Interviewer: What surface of the target does the binder cover?

Designer: It covers a stretch of beta strands and adjoining loops on the single-stranded DNA-binding protein from Herpetosiphon. The structures here are computed rather than measured, so every effect on binding is a prediction.

Interviewer: The binder is a 64-residue minibinder with two helices.

The target sequence is: MASDVNLVVIEGRVVNEPEVKVTLGNTSLTTFRIANHRWIPGGEGREGREEVNFLAVSCWGNVADRVAQRVSKGCKVVVKGRWQVRQWQDAESGQQREGHELVADDVAVTHEPRGAER

The starting binder is: SERRERFEEMIRQFREFEEQLDEMEEEFRRNGGDEEMEEQLDEFEEQFLEFLEQMYELWLEMQE

The first step is Phe14Gly, in the binder's first helix. What happens?

Designer: The starting design has no reliable placement on the target, so Phe14 has no contacts to describe. The edit is disfavored by the calculation and dropped. Glycine removes a large side chain and tends to loosen helices, and either could matter.

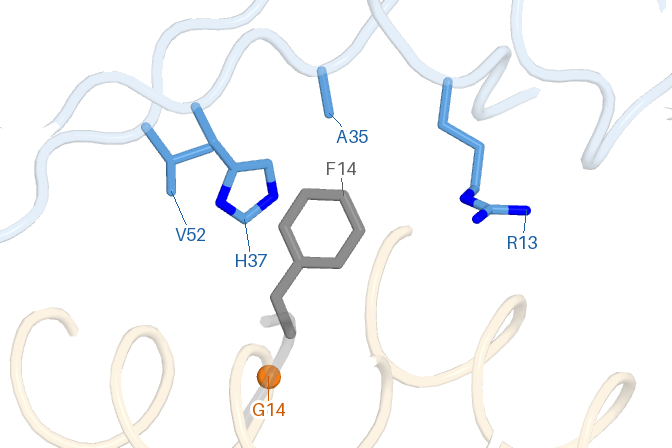
Phe14Gly near target Arg13, Ala35, His37 and Val52, with the old side chain gray, the new one orange and target residues blue. Each close-up shows one of several predicted models, with close polar atoms joined by dashes; the text counts only contacts that most of the models share.

Interviewer: What about Phe48Gln/Trp59Val, in the second helix?

Designer: Neither old residue has known partners. The pair is predicted to be harmful, so the start stands. Losing two aromatic rings may cost packing, though there is no dependable pose to check.

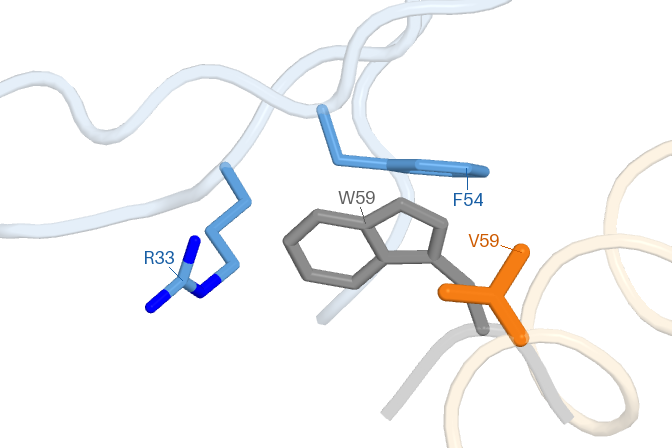
Trp59Val with target Arg33 and Phe54.

Interviewer: And Arg15Thr/Leu21Ile, in the first helix?

Designer: Their original contacts are also unknown. By the model, the variant is about as likely to bind as the start. Its placement stays uncertain, and it is not kept.

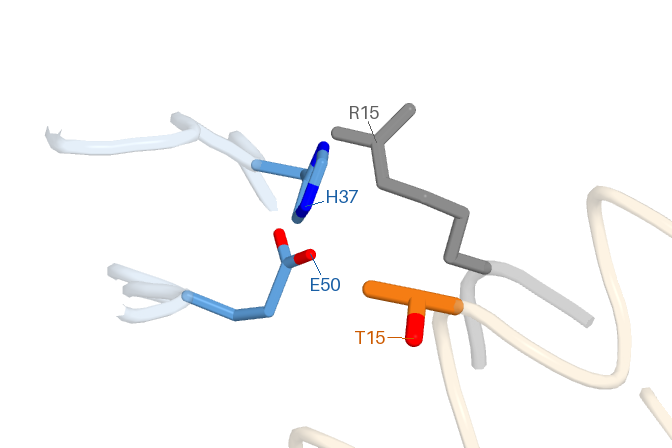
Arg15Thr with target His37 and Glu50.

Interviewer: How does Phe14Tyr/Glu45Gln fare, with one edit in each helix?

Designer: Again there are no old contacts to go on. Adding a hydroxyl and removing a charge is predicted to be harmless, but brings no gain or settled pose, and the start remains.

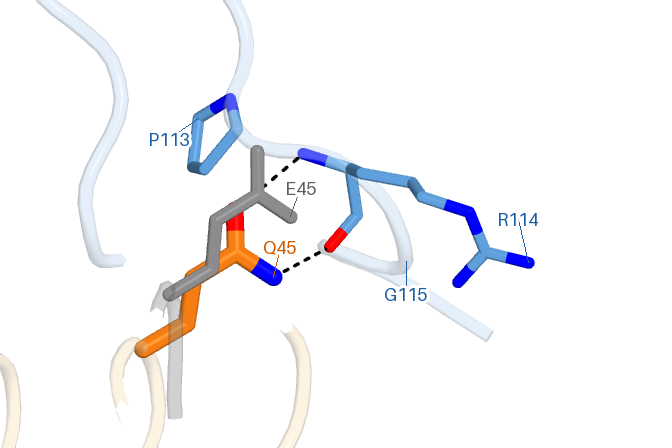
Glu45Gln with target Pro113, Arg114 and Gly115.

Interviewer: What does Glu18Arg/Leu52His do?

Designer: It reverses a charge in the first helix and makes a hydrophobic position in the second more polar, both without assigned partners. The calculation disfavors it, and it is discarded. With no trustworthy pose, the cause is open.

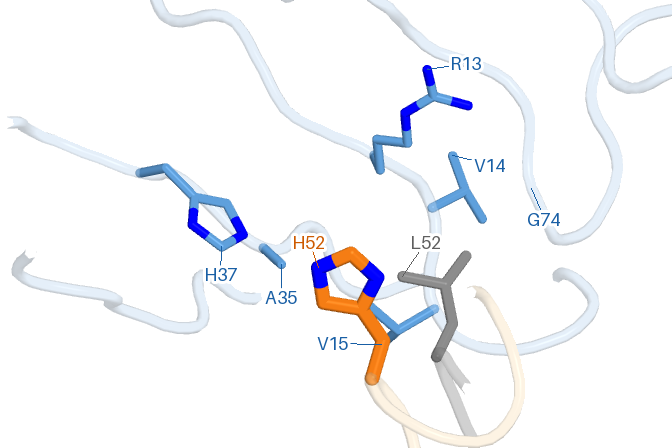
Leu52His with target Arg13, Val15 and Gly74.

Interviewer: And Glu25Gln alone?

Designer: Glu25 sits in the first helix, its partners unknown. This variant is more likely to bind, by the model, and becomes the best design so far. The binder now takes a definite position, with Gln25 just grazing target His111, Glu112 and Pro113. Such light contact explains little, but removing a negative charge near target Glu112 may relieve repulsion.

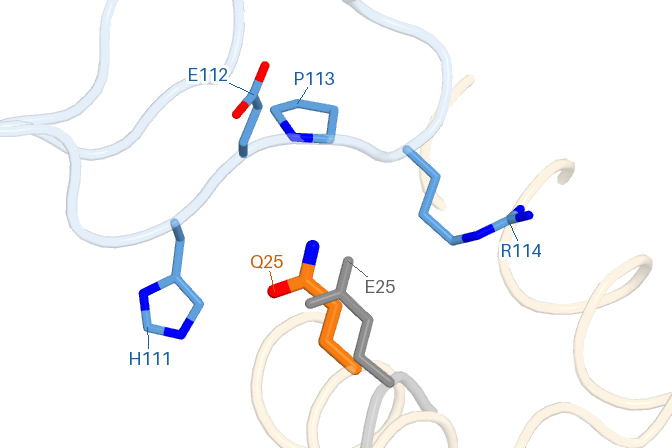
Glu25Gln with target His111, Glu112, Pro113 and Arg114.

Interviewer: On that design, what comes of Glu18Met/Met55Tyr?

Designer: Binder Glu18 lies against target Arg13, forms a salt bridge with it and hydrogen-bonds to target His37. Met55, in the second helix, rests on target Phe54. The pair is predicted to destabilize the complex greatly and is dropped. The pose becomes uncertain, perhaps through lost polar contacts or a poorly accommodated tyrosine.

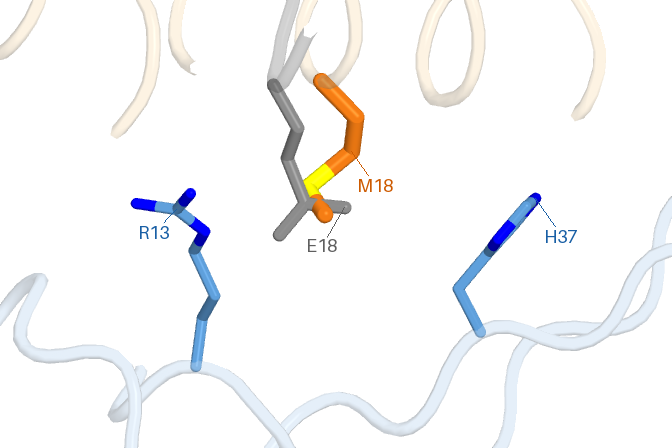
Glu18Met with target Arg13 and His37.

Interviewer: What about Phe7Ile/Phe48Tyr?

Designer: Phe7, early in the first helix, contacts target Phe54, while binder Phe48 meets target Arg13. By the model, this variant is less likely to bind, so neither edit stays. It has no dependable placement. Losing one ring or adding a hydroxyl to the other may disturb packing.

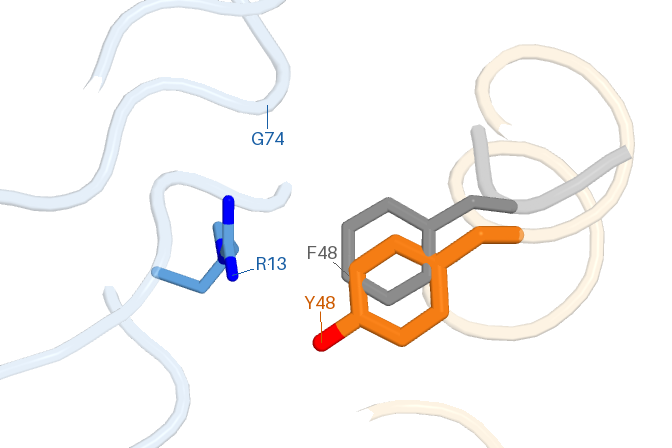
Phe48Tyr with target Arg13 and Gly74.

Interviewer: The next step is Glu18Asn. How does it go?

Designer: This replaces the glutamate that bridges to target Arg13 and bonds to target His37. It is predicted to be helpful and is carried forward. Asn18 still lies against target Arg13 and hydrogen-bonds to it. Binder Asp22 gains a salt bridge with target Lys76 and binder Gln25 settles onto target His111, while binder Leu52 leaves target Arg13. The shorter polar side chain may let the first helix seat better.

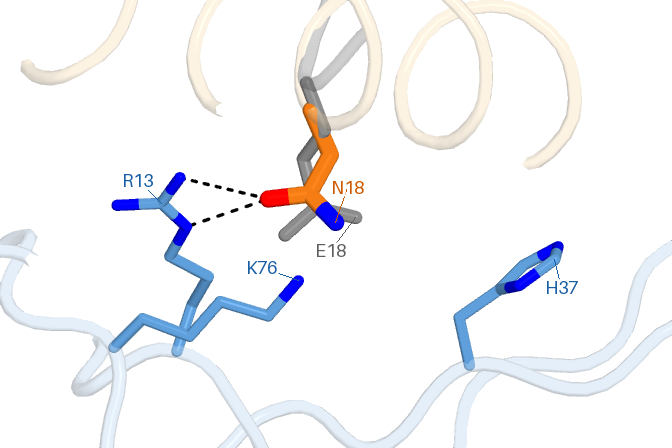
Glu18Asn with target Arg13, His37 and Lys76.

Interviewer: And Glu38Pro/Leu49Arg, both in the second helix?

Designer: Glu38 touches target Arg114 and pairs with its charge, and Leu49 leans on target Lys73. The calculation strongly disfavors the combination, which is discarded. No clear pose survives. Proline removes the acid and can distort a helix, while arginine puts positive charge beside a lysine, so either could be responsible.

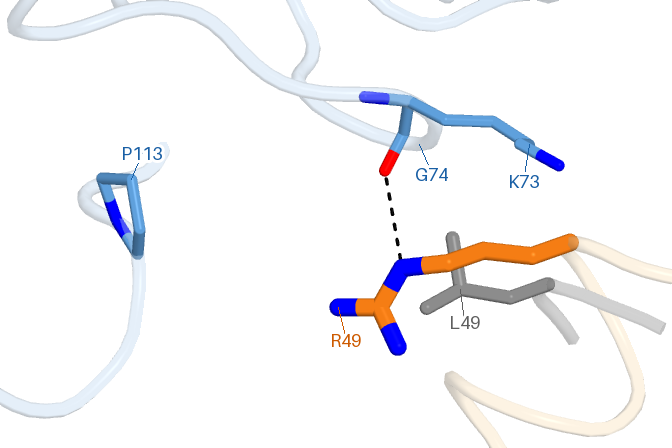
Leu49Arg with target Lys73, Gly74 and Pro113.

Interviewer: What happens with Tyr56Glu?

Designer: Tyr56, in the second helix, spreads over target Val15, Asn16, Arg33 and Phe54, and hydrogen-bonds to that arginine. Replacing it is predicted to be very harmful, so tyrosine stays. The binder loses its defined position. Glutamate could in principle pair with arginine, but apparently cannot stand in for the ring's broad packing.

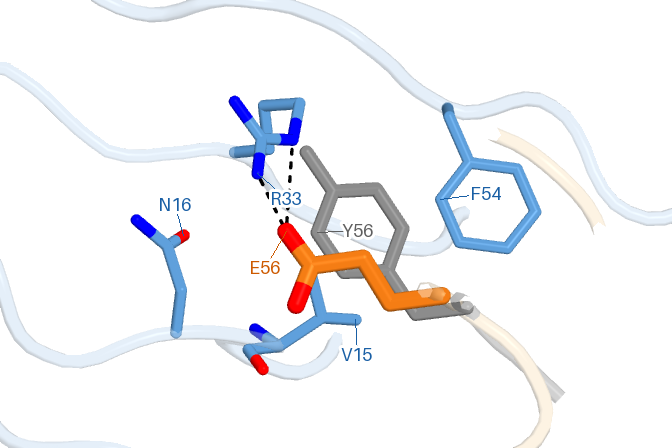
Tyr56Glu with target Val15, Asn16, Arg33 and Phe54.

Interviewer: And Arg12His?

Designer: Arg12, in the first helix, only brushes target Glu50. The edit is predicted to be harmless, without benefit, and is not adopted. His12 contacts and hydrogen-bonds to that glutamate, and binder Leu52 gains contact with target Val15. Added contacts evidently need not improve the prediction.

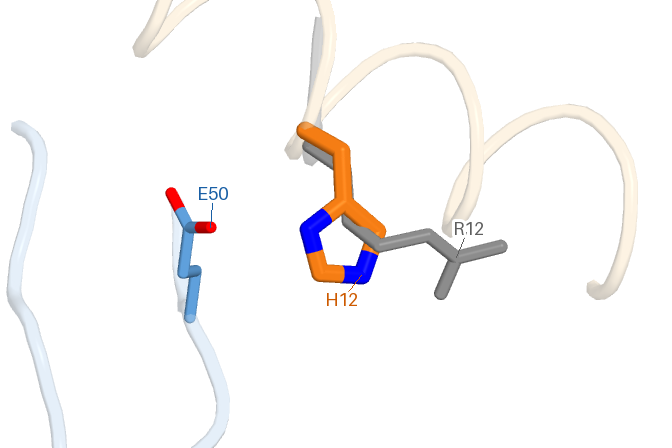
Arg12His with target Glu50.

Interviewer: What about Glu38Leu/Leu52Phe?

Designer: Binder Glu38 has its salt bridge to target Arg114, and binder Leu52 lightly touches target Val14, Val15 and Gly74. The variant is far less likely to bind, by the model, and is set aside. Its placement is unreliable. The lost charge pair may matter, or phenylalanine may be too bulky there.

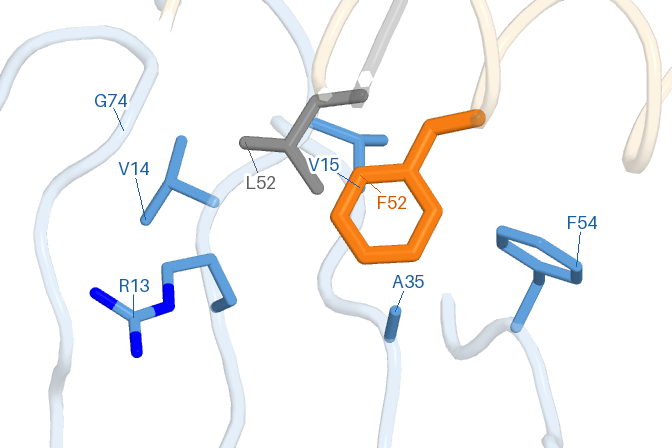
Leu52Phe with target Arg13, Val14, Val15, Phe54 and Gly74.

Interviewer: How does Ile11Ala/Met55Phe turn out?

Designer: Ile11, in the first helix, covers target Glu50, Glu51 and Val52, and binder Met55 contacts target Phe54. Together the edits are predicted to stabilize the complex, and both are kept. Ala11 touches just target Val52, while Phe55 reaches both that valine and target Phe54. Trimming one side chain while enlarging the other may improve the fit. The earlier tyrosine at 55 had an extra hydroxyl and a different companion edit, either of which might explain the contrast.

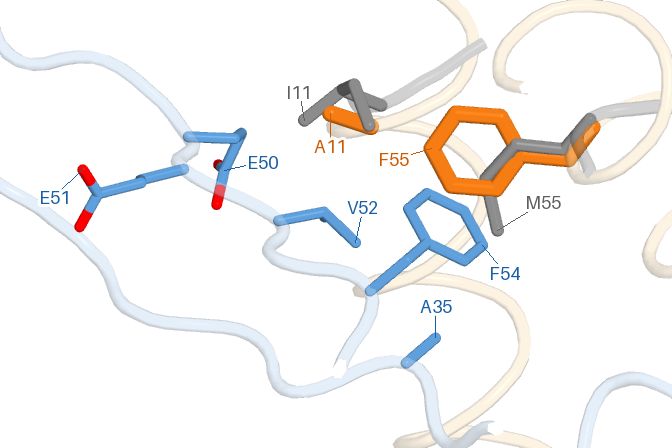
Ile11Ala/Met55Phe with target Glu50, Glu51, Val52 and Phe54.

Interviewer: And Phe14Tyr/Phe28Tyr, both in the first helix?

Designer: Phe14 sits against target Arg13, Ala35 and His37, and Phe28 against target Arg114. The pair is favored by the calculation and joins the best design so far. Tyr28 keeps the same partner. Tyr14 adds contact with target Val52 and a hydrogen bond to the backbone of target Ala35. Binder Ala11 now reaches target Glu50, and target Arg13 gains packing from binder Leu21 and a hydrogen bond from binder Gln25. The backbone bond may contribute, but Phe14Tyr is never tried alone, and its earlier pairing makes no difference.

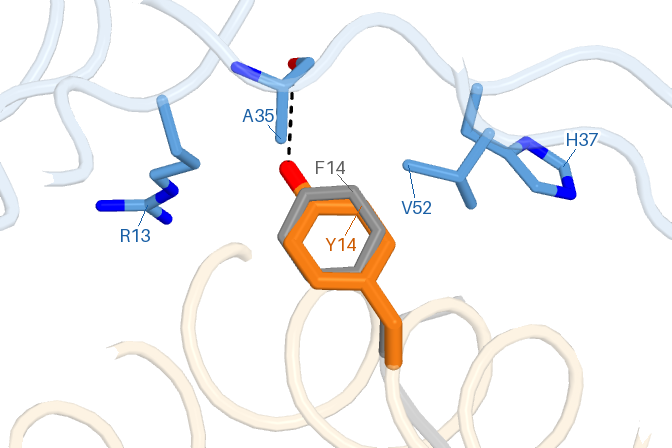
Phe14Tyr with target Arg13, Ala35, His37 and Val52.

Interviewer: What does Phe7Tyr/Leu49Asp do?

Designer: Binder Phe7 rests on target Phe54, and binder Leu49 on target Lys73. By the model, the result is more likely to bind, and both edits stay. Tyr7 trades its packing for a hydrogen bond to the backbone of target Val52, and Asp49 adds a salt bridge to the lysine contact. Both plausibly suit their polar partners, though their shares cannot be separated.

The rest shifts too. Binder Asn18 gains a backbone hydrogen bond with target Arg13, binder Asp22 meets target His111, and binder Gln25 bonds to the backbone of target Gly74. Binder Tyr14, Glu38 and Glu45 lose packing against target Arg13, Arg114 and Pro113, respectively.

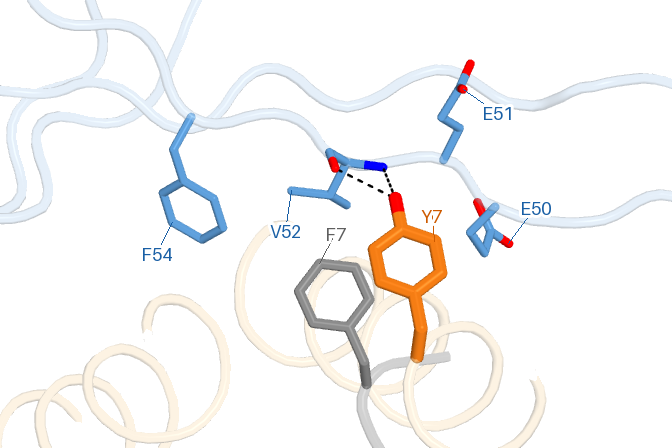
Phe7Tyr with target Glu50, Glu51, Val52 and Phe54.

Interviewer: And Arg4Asn?

Designer: Arg4, near the start of the first helix, has no lasting contact with the target. The calculation neither favors nor disfavors the edit, and it is left out. Asn4 finds no partner either, which probably explains the indifference.

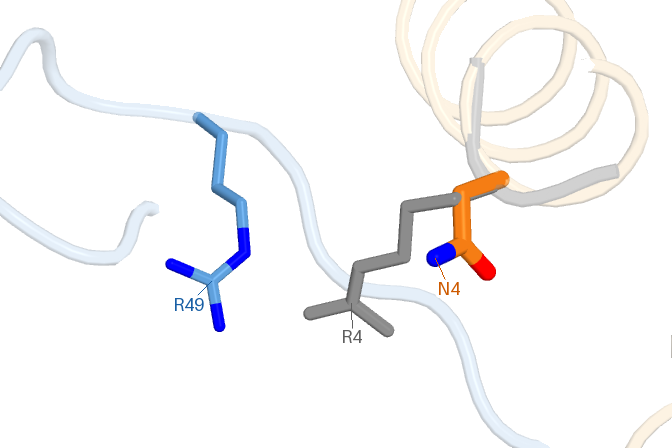
Arg4Asn with target Arg49.

Interviewer: What about Glu38Asp?

Designer: Binder Glu38 still forms its salt bridge with target Arg114. Shortening it is predicted to destabilize the complex, so glutamate stays. Asp38 keeps the bridge, but target His111 loses packing from binder Asp22 and a hydrogen bond from binder Glu26, and binder Gln25 loses its bond to target Arg13. The binder may shift to let the shorter acid reach, at the first helix's expense.

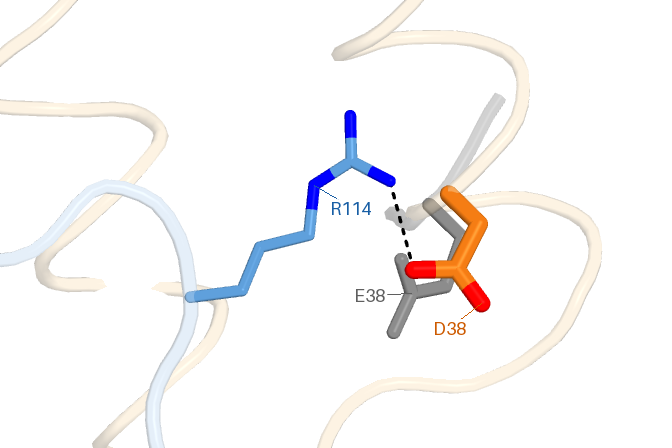
Glu38Asp with target Arg114.

Interviewer: And Ala11Tyr/Leu41Ala?

Designer: Binder Ala11 touches target Glu50, and Leu41, in the second helix, lies along target Arg114. The pair is predicted to be very harmful and is dropped. No convincing pose remains. Tyrosine may crowd the target strand, alanine may leave the arginine unsupported, or both.

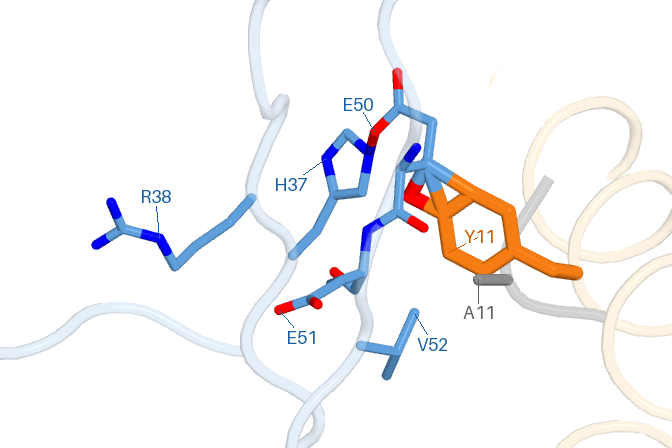
Ala11Tyr with target His37, Glu50, Glu51 and Val52.

Interviewer: Which design is best overall?

Designer: The one carrying Phe7Tyr/Ile11Ala/Phe14Tyr/Glu18Asn/Glu25Gln/Phe28Tyr/Leu49Asp/Met55Phe. By the model, it is far more likely to bind than the start, and its interface is predicted with confidence.

Its sequence is: SERRERYEEMARQYREFNEQLDEMQEEYRRNGGDEEMEEQLDEFEEQFDEFLEQFYELWLEMQE

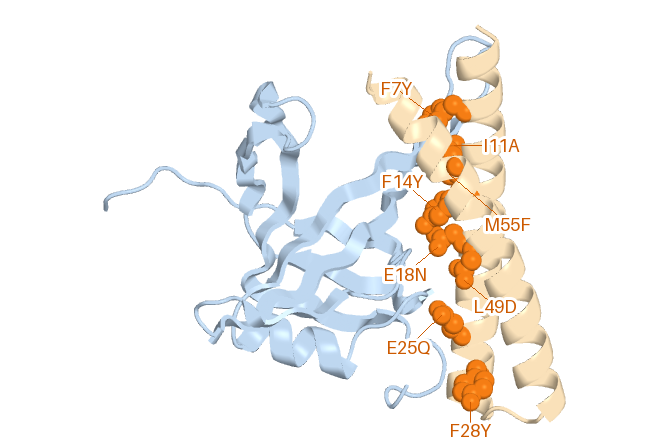
The whole final complex, with the target pale blue, the binder pale orange and side chains that differ from the start as orange spheres.

Interviewer: So what does this target want from a binder?

Designer: The predictions favor aromatic and hydrophobic side chains over the strands. Binder Leu52, Phe55, Tyr56 and Trp59 gather around target Phe54, with the clearest evidence for Tyr56. Binder Tyr14 covers target Ala35, His37 and Val52, while binder Tyr7 bonds to the strand backbone, one helical turn from a small Ala11.

Along the middle of the first helix, they favor neutral amides over glutamate at binder positions 18 and 25, each supported by a single edit and each ending up bonded to target Arg13. The target's basic side chains are met by acids: binder Asp22 for target Arg13 and Lys76, binder Asp49 for target Lys73, and binder Glu38, Asp42 and Glu45 for target Arg114. Binder Tyr28 and Leu41 also flank that last arginine.

The predictions argue against replacing the ring at binder position 56 with an acid, or shortening the acid at 38. Less certainly, since these come from paired edits, they discourage bulky rings at 11 and 52, positive charge at 18 and 49, and trimming Leu41. Glycine at 14 is disfavored as well, and the best design keeps an aromatic ring there.